# Reading a minibinder's interface with a winged helix domain

Let's begin with a leucine. It sits on a helix of our target, an ArnR1-like winged helix-turn-helix domain-containing protein from Candidatus Moranbacteria, offering an oily side chain in a neighborhood rich in arginine and lysine.

Here is the target, possibly one domain of a longer protein: MSTNRYSRIIAVLADTKRPLSILLLTRRVNERYLKEYAPSLVGGDVKILIAQGFIEIDDKKCFLLTSLGITCSEANGEKDRSNDRFCLV

And here is our starting design, a 91-residue minibinder: DEEEEEVRIVSRFLINEPPNKDDLNIAFDQIENIVDRFNSKKGKKEVKELLRKVRAAQKVADENPEALKRYRRLRIRLANLLLRAVREDDQ

Folding the sequences together gives this model.
């Protein structure tokens, strides 16, 4: 189960220095990957990624990677498997 | 400033008429998150009161042109209030 959008969200969170709100995360993903995703679409993806254990929410309602999410981001980058591959738990 | 960056993103959605209602509702929810972190009781109260009016205006905005005009005016006022409130809350 792989999707470019999940891996893009994870990559942006891995590169950021701080947790991001849905609005800011969406802007960063769109800027980095030249996309026009709606915040509501990214918000739905984040919900799924939380349920799968890759993302957690902080006390400011901002989102950051879990340890599993960090491992997934490193596996995706290091394996030279670019495109649609997404690390599963 | 991290909070000011968040307010700029939110204000963009309030003013620029995003394509769907769900995106505006995400912006309203984010305003609540930002306001919950304010140090100033006055700033928190002002923004929460105006946001309540904006949400109420949204519910009736489709009923007639005057209701839609009021809703849009209230969103712009909320964006301006947020920018002032965040700057005044910053120490």
């Amino acid at each position: 189960m792989s999707t470019n959008r999940y891996s893009r969200i994870i990559a942006v969170l891995a590169d950021t220095k701080r947790p991001l709100s849905i609005l800011l995360l969406t802007r960063r993903v769109n800027e980095r990957y030249l996309k026009e995703y709606a915040p509501s679409l990214v918000g739905g993806d984040v919900k799924i990624l939380i349920a799968q254990g890759f993302i957690e929410i902080d006390d400011k309602k901002c989102f950051l990677l879990t340890s599993l999410g960090i491992t997934c981001s490193e596996a995706n980058g290091e394996k030279d498997r670019s495109n649609d591959r997404f690390c599963l738990v | 400033d991290e909070e000011e960056e968040e307010v700029r993103i939110v204000s963009r959605f309030l003013i620029n008429e995003p394509p769907n209602k769900d995106d505006l509702n995400i912006a309203f929810d984010q305003i609540e998150n930002i306001v919950d972190r304010f140090n100033s009781k006055k700033g928190k109260k002002e923004v929460k009161e105006l946001l309540r009016k904006v949400r109420a205006a949204q519910k009736v905005a489709d009923e007639n042109p005057e209701a839609l005009k009021r809703y849009r005016r209230l969103r712009i006022r909320l964006a301006n209030l947020l920018l002032r409130a965040v700057r005044e809350d910053d120490q």

That leucine is the target's L23, and the binder reaches it with two helices. From helix 1, I9 and F13 rest against it, while E2, E5 and E6 pair with the target's R18. From helix 2, I26 and Q30 touch L23, D23 hydrogen bonds to the target's S40, and N33 and R37 meet the target's K61 and K60, respectively.

Nothing here is measured in a lab: every structure and outcome is computed. At each step, a script edits the best design so far, which we'll call the baseline. Edited positions always belong to the binder.

## 1. Position 26

We compute I to V at position 26 against the baseline, and the prediction is strongly negative for binding. I26, on helix 2, lies against the target's L23, P39 and S40. Valine is just one carbon shorter, yet the variant has no reliable placement on the target. We can infer that isoleucine's reach matters in filling this largely nonpolar patch. We keep I26.

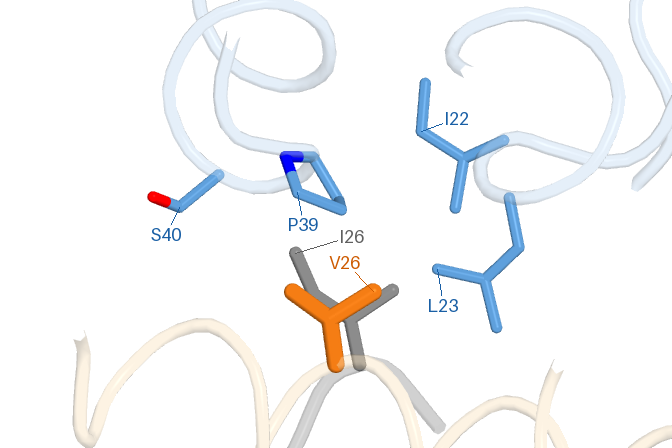
I to V at position 26 beside the target's I22, L23, P39 and S40, with the old side chain gray, the new one orange and target residues blue. Each close-up shows one of several predicted models, with close polar atoms joined by dashes; the text follows the consensus of the predictions, so the two can differ.

## 2. Position 10

Here V to I at position 10 keeps predicted binding about steady. V10, on helix 1, only grazes the target's L23, and isoleucine settles against it. Meanwhile, the binder's Q30 stops packing against the target's S21, so the gain may be offset. The baseline stands.

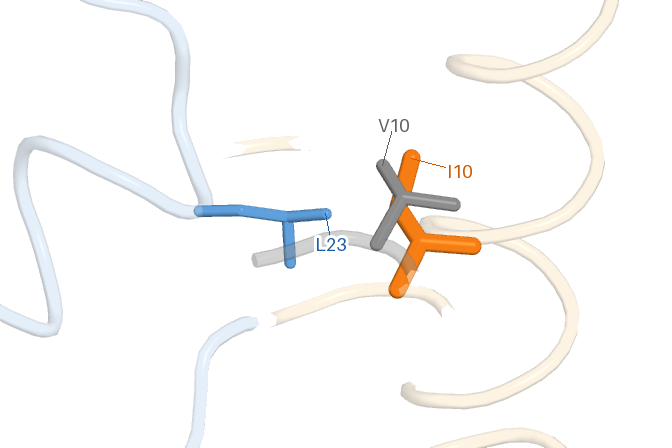
V to I at position 10, with the target's L23.

## 3. Positions 2 and 6

Benchmarked against the baseline, the variant with E to D at position 2 and E to G at position 6 ranks far lower for predicted binding. Both glutamates form salt bridges to the target's R18, and E6 also hydrogen bonds to S21 and rests on L24. Aspartate keeps the charge on a shorter arm, while glycine removes the side chain and tends to loosen helices. No dependable complex emerges, and this pairing can't tell us which edit is responsible. We take neither.

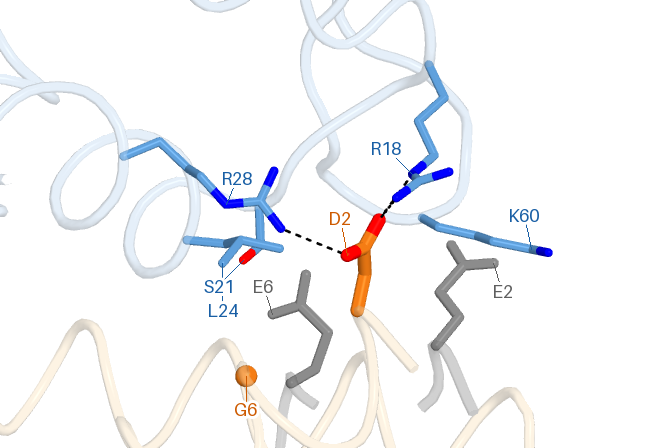
E to D at position 2 and E to G at position 6, with the target's R18, S21, L24, R28 and K60.

## 4. Positions 23 and 26

The bottom line on D to V at position 23 with I to Y at position 26 is much poorer predicted binding. The binder's D23 touches the target's P39 and hydrogen bonds to S40, including its backbone. Valine's side chain can't make those bonds, and tyrosine brings a large ring to the patch isoleucine fills. Either could explain why the binder has no convincing position, so we drop both.

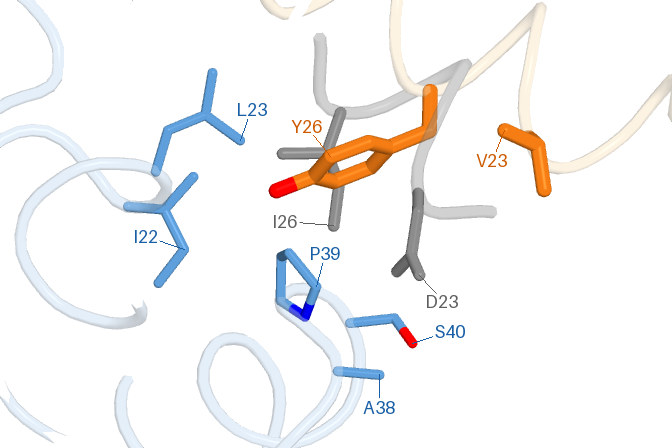
D to V at position 23 and I to Y at position 26, with the target's I22, L23, A38, P39 and S40.

## 5. Position 21

The thing to know about K to F at position 21 is that it leaves the predicted interaction essentially alone. Trading a charge for an aromatic ring is a big chemical change, but neither residue makes lasting contact with the target from this spot on helix 2. Lysine stays.

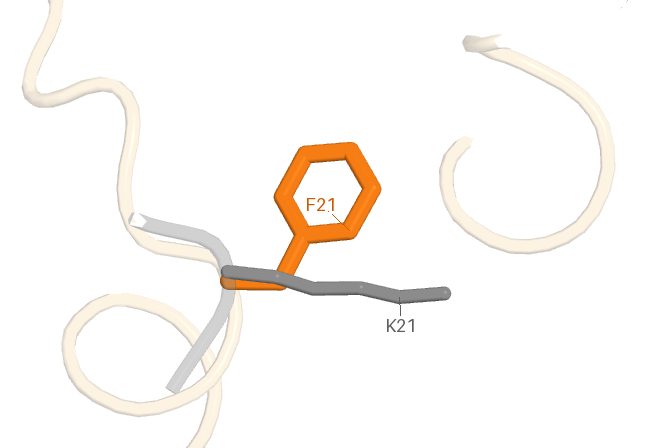
K to F at position 21, with no target residue close enough to draw.

## 6. Position 33

Computed against the baseline, N to E at position 33 comes out negative for binding. N33, on helix 2, leans on the target's K61. You might expect glutamate to pair with that lysine, but the model can't place this variant with confidence. An opposite charge nearby is apparently not enough, and we keep asparagine.

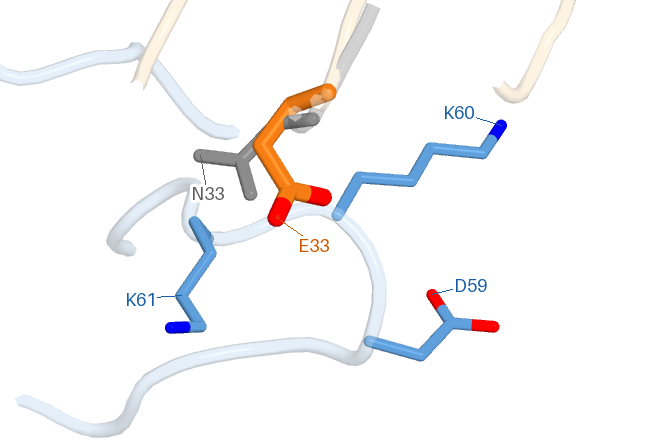
N to E at position 33, with the target's D59, K60 and K61.

## 7. Position 33 again

Here N to M at position 33 lowers predicted binding. Methionine could in principle lie along the carbon chain of the target's K61, but again the complex is uncertain. Both replacements, one charged and one oily, are longer than asparagine, which suggests that a compact, neutral polar side chain suits this edge. N33 remains.

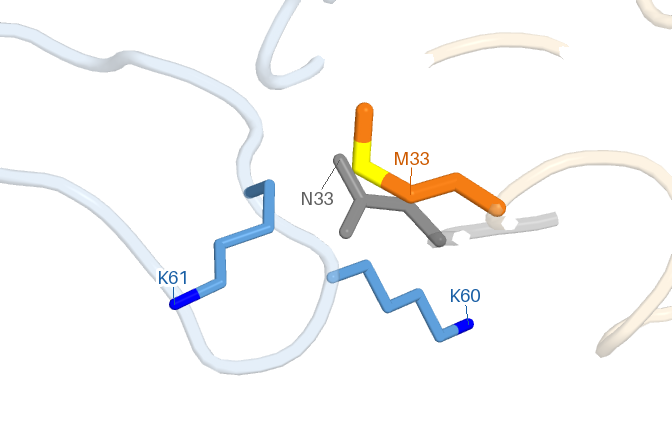
N to M at position 33, with the target's K60 and K61.

## 8. Position 10 again

Set against the baseline, the variant with V to S at position 10 ranks lower for predicted binding. Valine's light touch on the target's L23 gives way to a small polar group, and no trustworthy arrangement results. Since isoleucine is tolerated, the likely requirement is nonpolar bulk, whether for L23 or for the binder's own packing. We discard the edit.

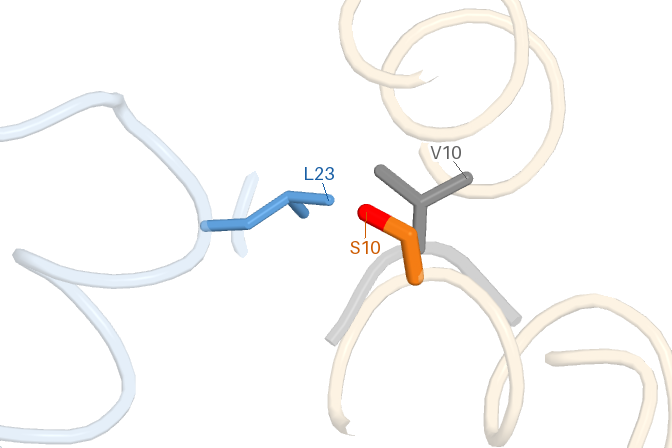
V to S at position 10, with the target's L23.

## 9. Position 71

The bottom line on Y to A at position 71 is improved binding, as modelled. This residue is on helix 4, and neither the tyrosine nor the alanine holds a contact with the target. Removing the ring might change how the binder's helices settle, but the contacts don't explain the gain. A71 joins the baseline.

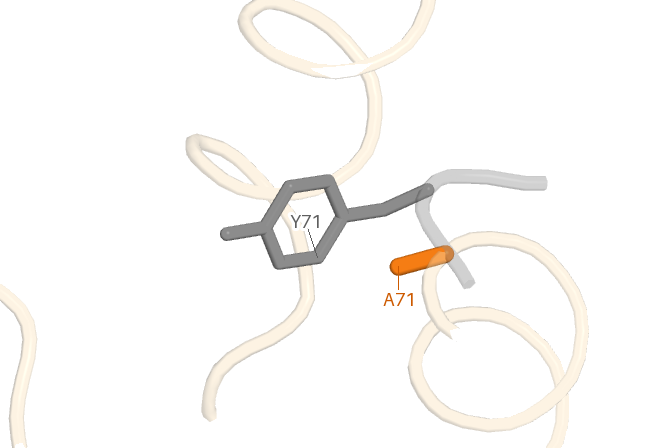
Y to A at position 71, with no target residue close enough to draw.

## 10. Position 13

The thing to know about F to I at position 13 is that it weakens the predicted interaction. The phenylalanine ring spans the target's L23 and P39, whereas isoleucine hardly reaches either.

The rest of helix 1 rearranges, too. E5 trades its salt bridge to the target's R18 for one to R27, and comes near the target's like-charged E31. E6 loses a hydrogen bond to the S21 backbone, and I9 leaves L24 as E2 picks it up. The ring probably helps seat the whole helix, so F13 stays.

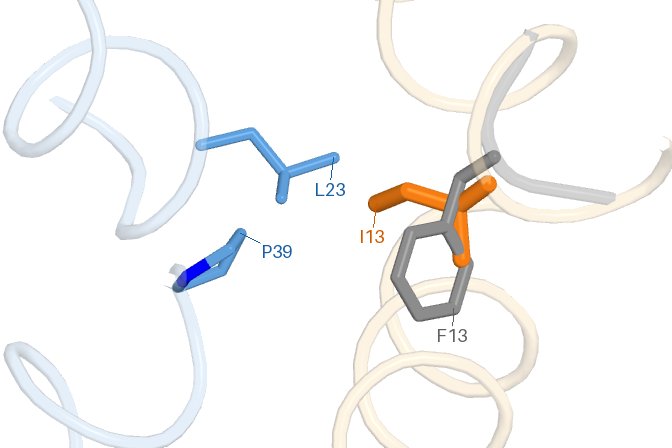
F to I at position 13, with the old binder laid onto the new pose and the target's L23 and P39 drawn.

## 11. Position 9

We compute I to V at position 9 against the baseline, and the prediction is positive for binding. Before and after, this helix 1 residue packs against the target's L23, L24 and R27. The smaller side chain may fit more comfortably, though unchanged partners can't establish that. Notice that the same swap has the opposite predicted effect at position 26: the surroundings matter. We carry V9 forward.

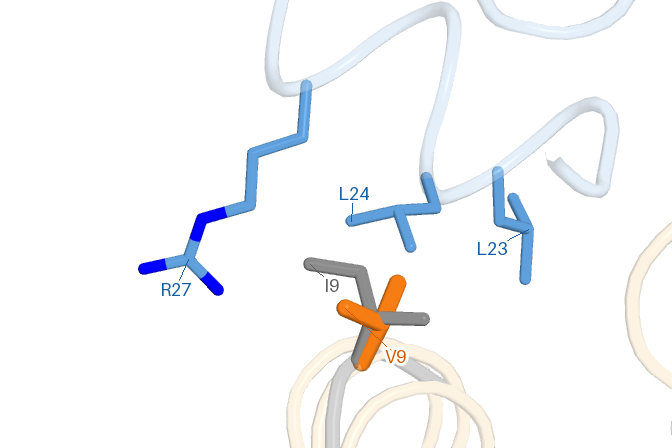
I to V at position 9, with the target's L23, L24 and R27.

## 12. Position 15

Here I to Y at position 15 sharply lowers predicted binding. I15, on helix 1, has no regular partner on the target, yet with tyrosine the model finds no credible complex. Interface contacts offer no explanation, though the bulky ring may disturb the binder's own fold. We keep isoleucine.

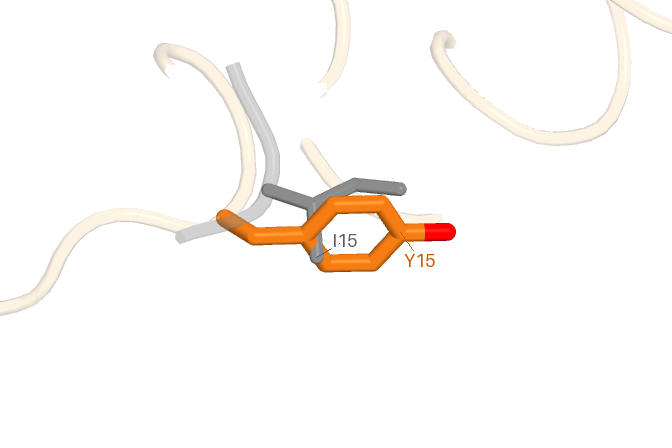
I to Y at position 15, with no target residue close enough to draw.

## 13. Position 6

Compared with the baseline, the variant with E to G at position 6 ranks far lower for predicted binding. Look at what E6 does: it forms a salt bridge to the target's R18, hydrogen bonds to S21 and its backbone, and packs against L24. Glycine keeps none of this. The binder's Q30 gains hydrogen bonds to the backbone of the target's I22 and L23, but these evidently don't compensate.

With this edit isolated, we can infer that it could account for the loss in step 3. E6 stays.

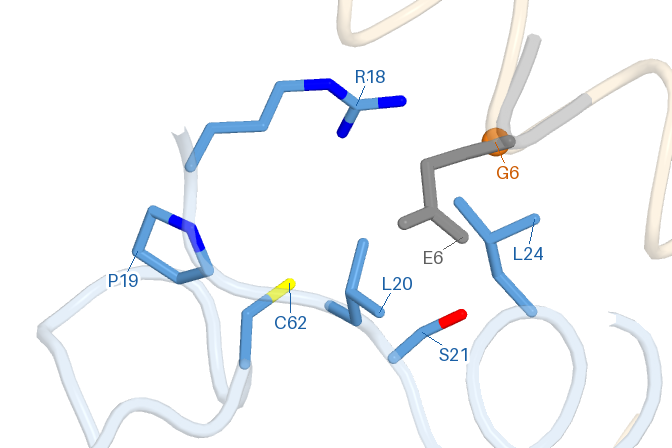
E to G at position 6, with the target's R18, P19, L20, S21, L24 and C62.

## 14. Positions 2 and 10

The bottom line on E to D at position 2 with V to I at position 10 is better predicted binding. In the current baseline, E2 merely rests against the target's R18, while the shorter aspartate adds a salt bridge. Position 10 now packs against L23 with either side chain. Elsewhere, E6 settles onto the target's S21, and Q30 hydrogen bonds to the backbone of I22 and L23.

It's tempting to credit aspartate, since I10 alone changes little in step 2. But that is a different baseline, and D2 has no test of its own. The credit goes to the pair, and both carry forward.

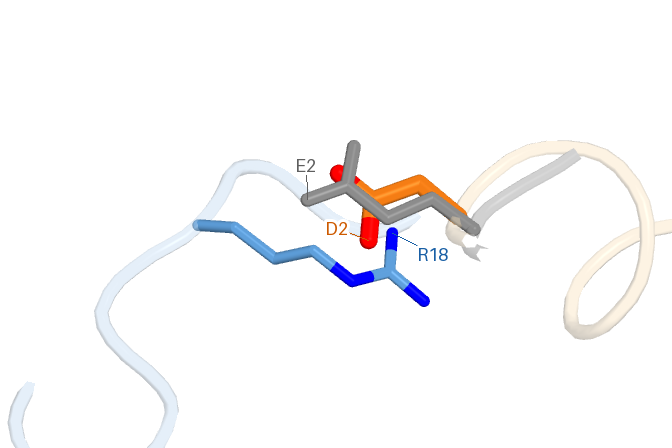
E to D at position 2, with the target's R18.

## 15. Position 36

The thing to know about D to N at position 36 is that it leaves the predicted interaction much as it is. The edit removes a negative charge from helix 2 while preserving the shape. Neither residue engages the target consistently, which probably explains the indifference. We retain D36.

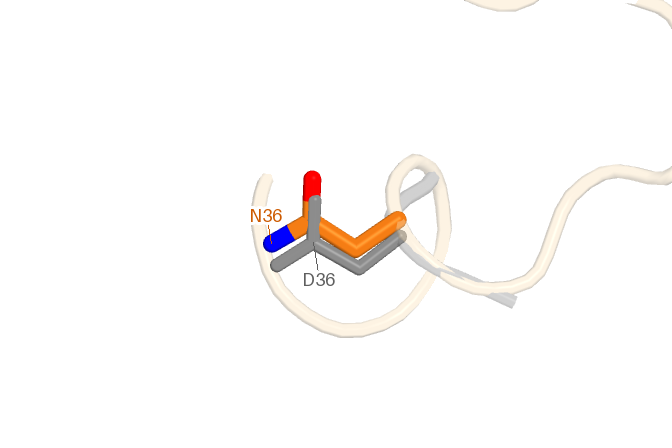
D to N at position 36, with no target residue close enough to draw.

## 16. Positions 46 and 58

Computed against the baseline, E to R at position 46 with Q to L at position 58 comes out roughly flat for binding. One edit reverses a charge and the other makes a polar side chain oily. Both sit on helix 3, without steady target contacts before or after, and neither is adopted.

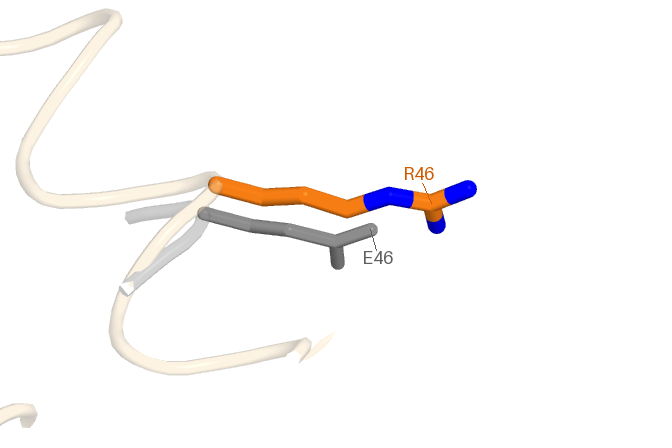
E to R at position 46, with no target residue close enough to draw.

## What this target wants

Our best design is the one from step 14: DDEEEEVRVISRFLINEPPNKDDLNIAFDQIENIVDRFNSKKGKKEVKELLRKVRAAQKVADENPEALKRARRLRIRLANLLLRAVREDDQ

It carries D2, V9, I10 and A71, has a confidently modelled interface, and ranks far above the start for predicted binding.

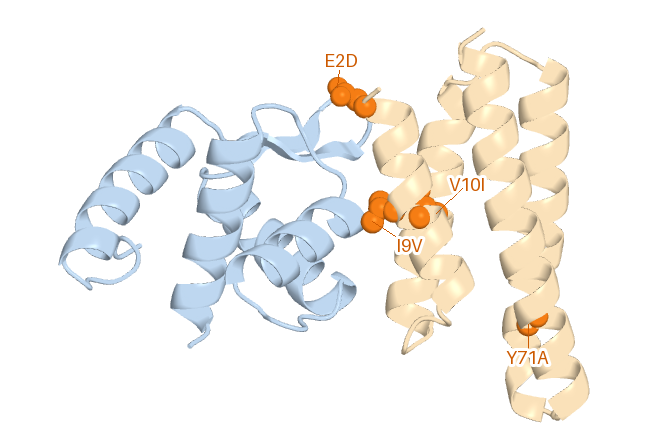
The whole final complex, with the target pale blue, the binder pale orange and the side chains that differ from the start as orange spheres.

So what do the predictions favor? First, nonpolar side chains of the proper size around the target's L23: valine at binder position 9, isoleucine or valine at 10, a phenylalanine ring at 13, and isoleucine at 26, reaching across to I22, P39 and S40.

Second, they favor acids facing the target's arginines. E6 has the clearest support, tying together R18, S21 and L24. D2 also pairs with R18, and E5, never edited, bridges R18 and R28.

Third, the favored design keeps polar partners along helix 2: D23 at the target's S40, Q30 at S21 and the nearby backbone, and compact N33 at K61. Of these, only N33 is tested alone.

The predictions argue against glycine at 6, serine at 10, smaller side chains at 13 or 26, and glutamate or methionine at 33. Away from the interface, they favor alanine over tyrosine at 71 and isoleucine over tyrosine at 15, so even positions that don't touch the target deserve care.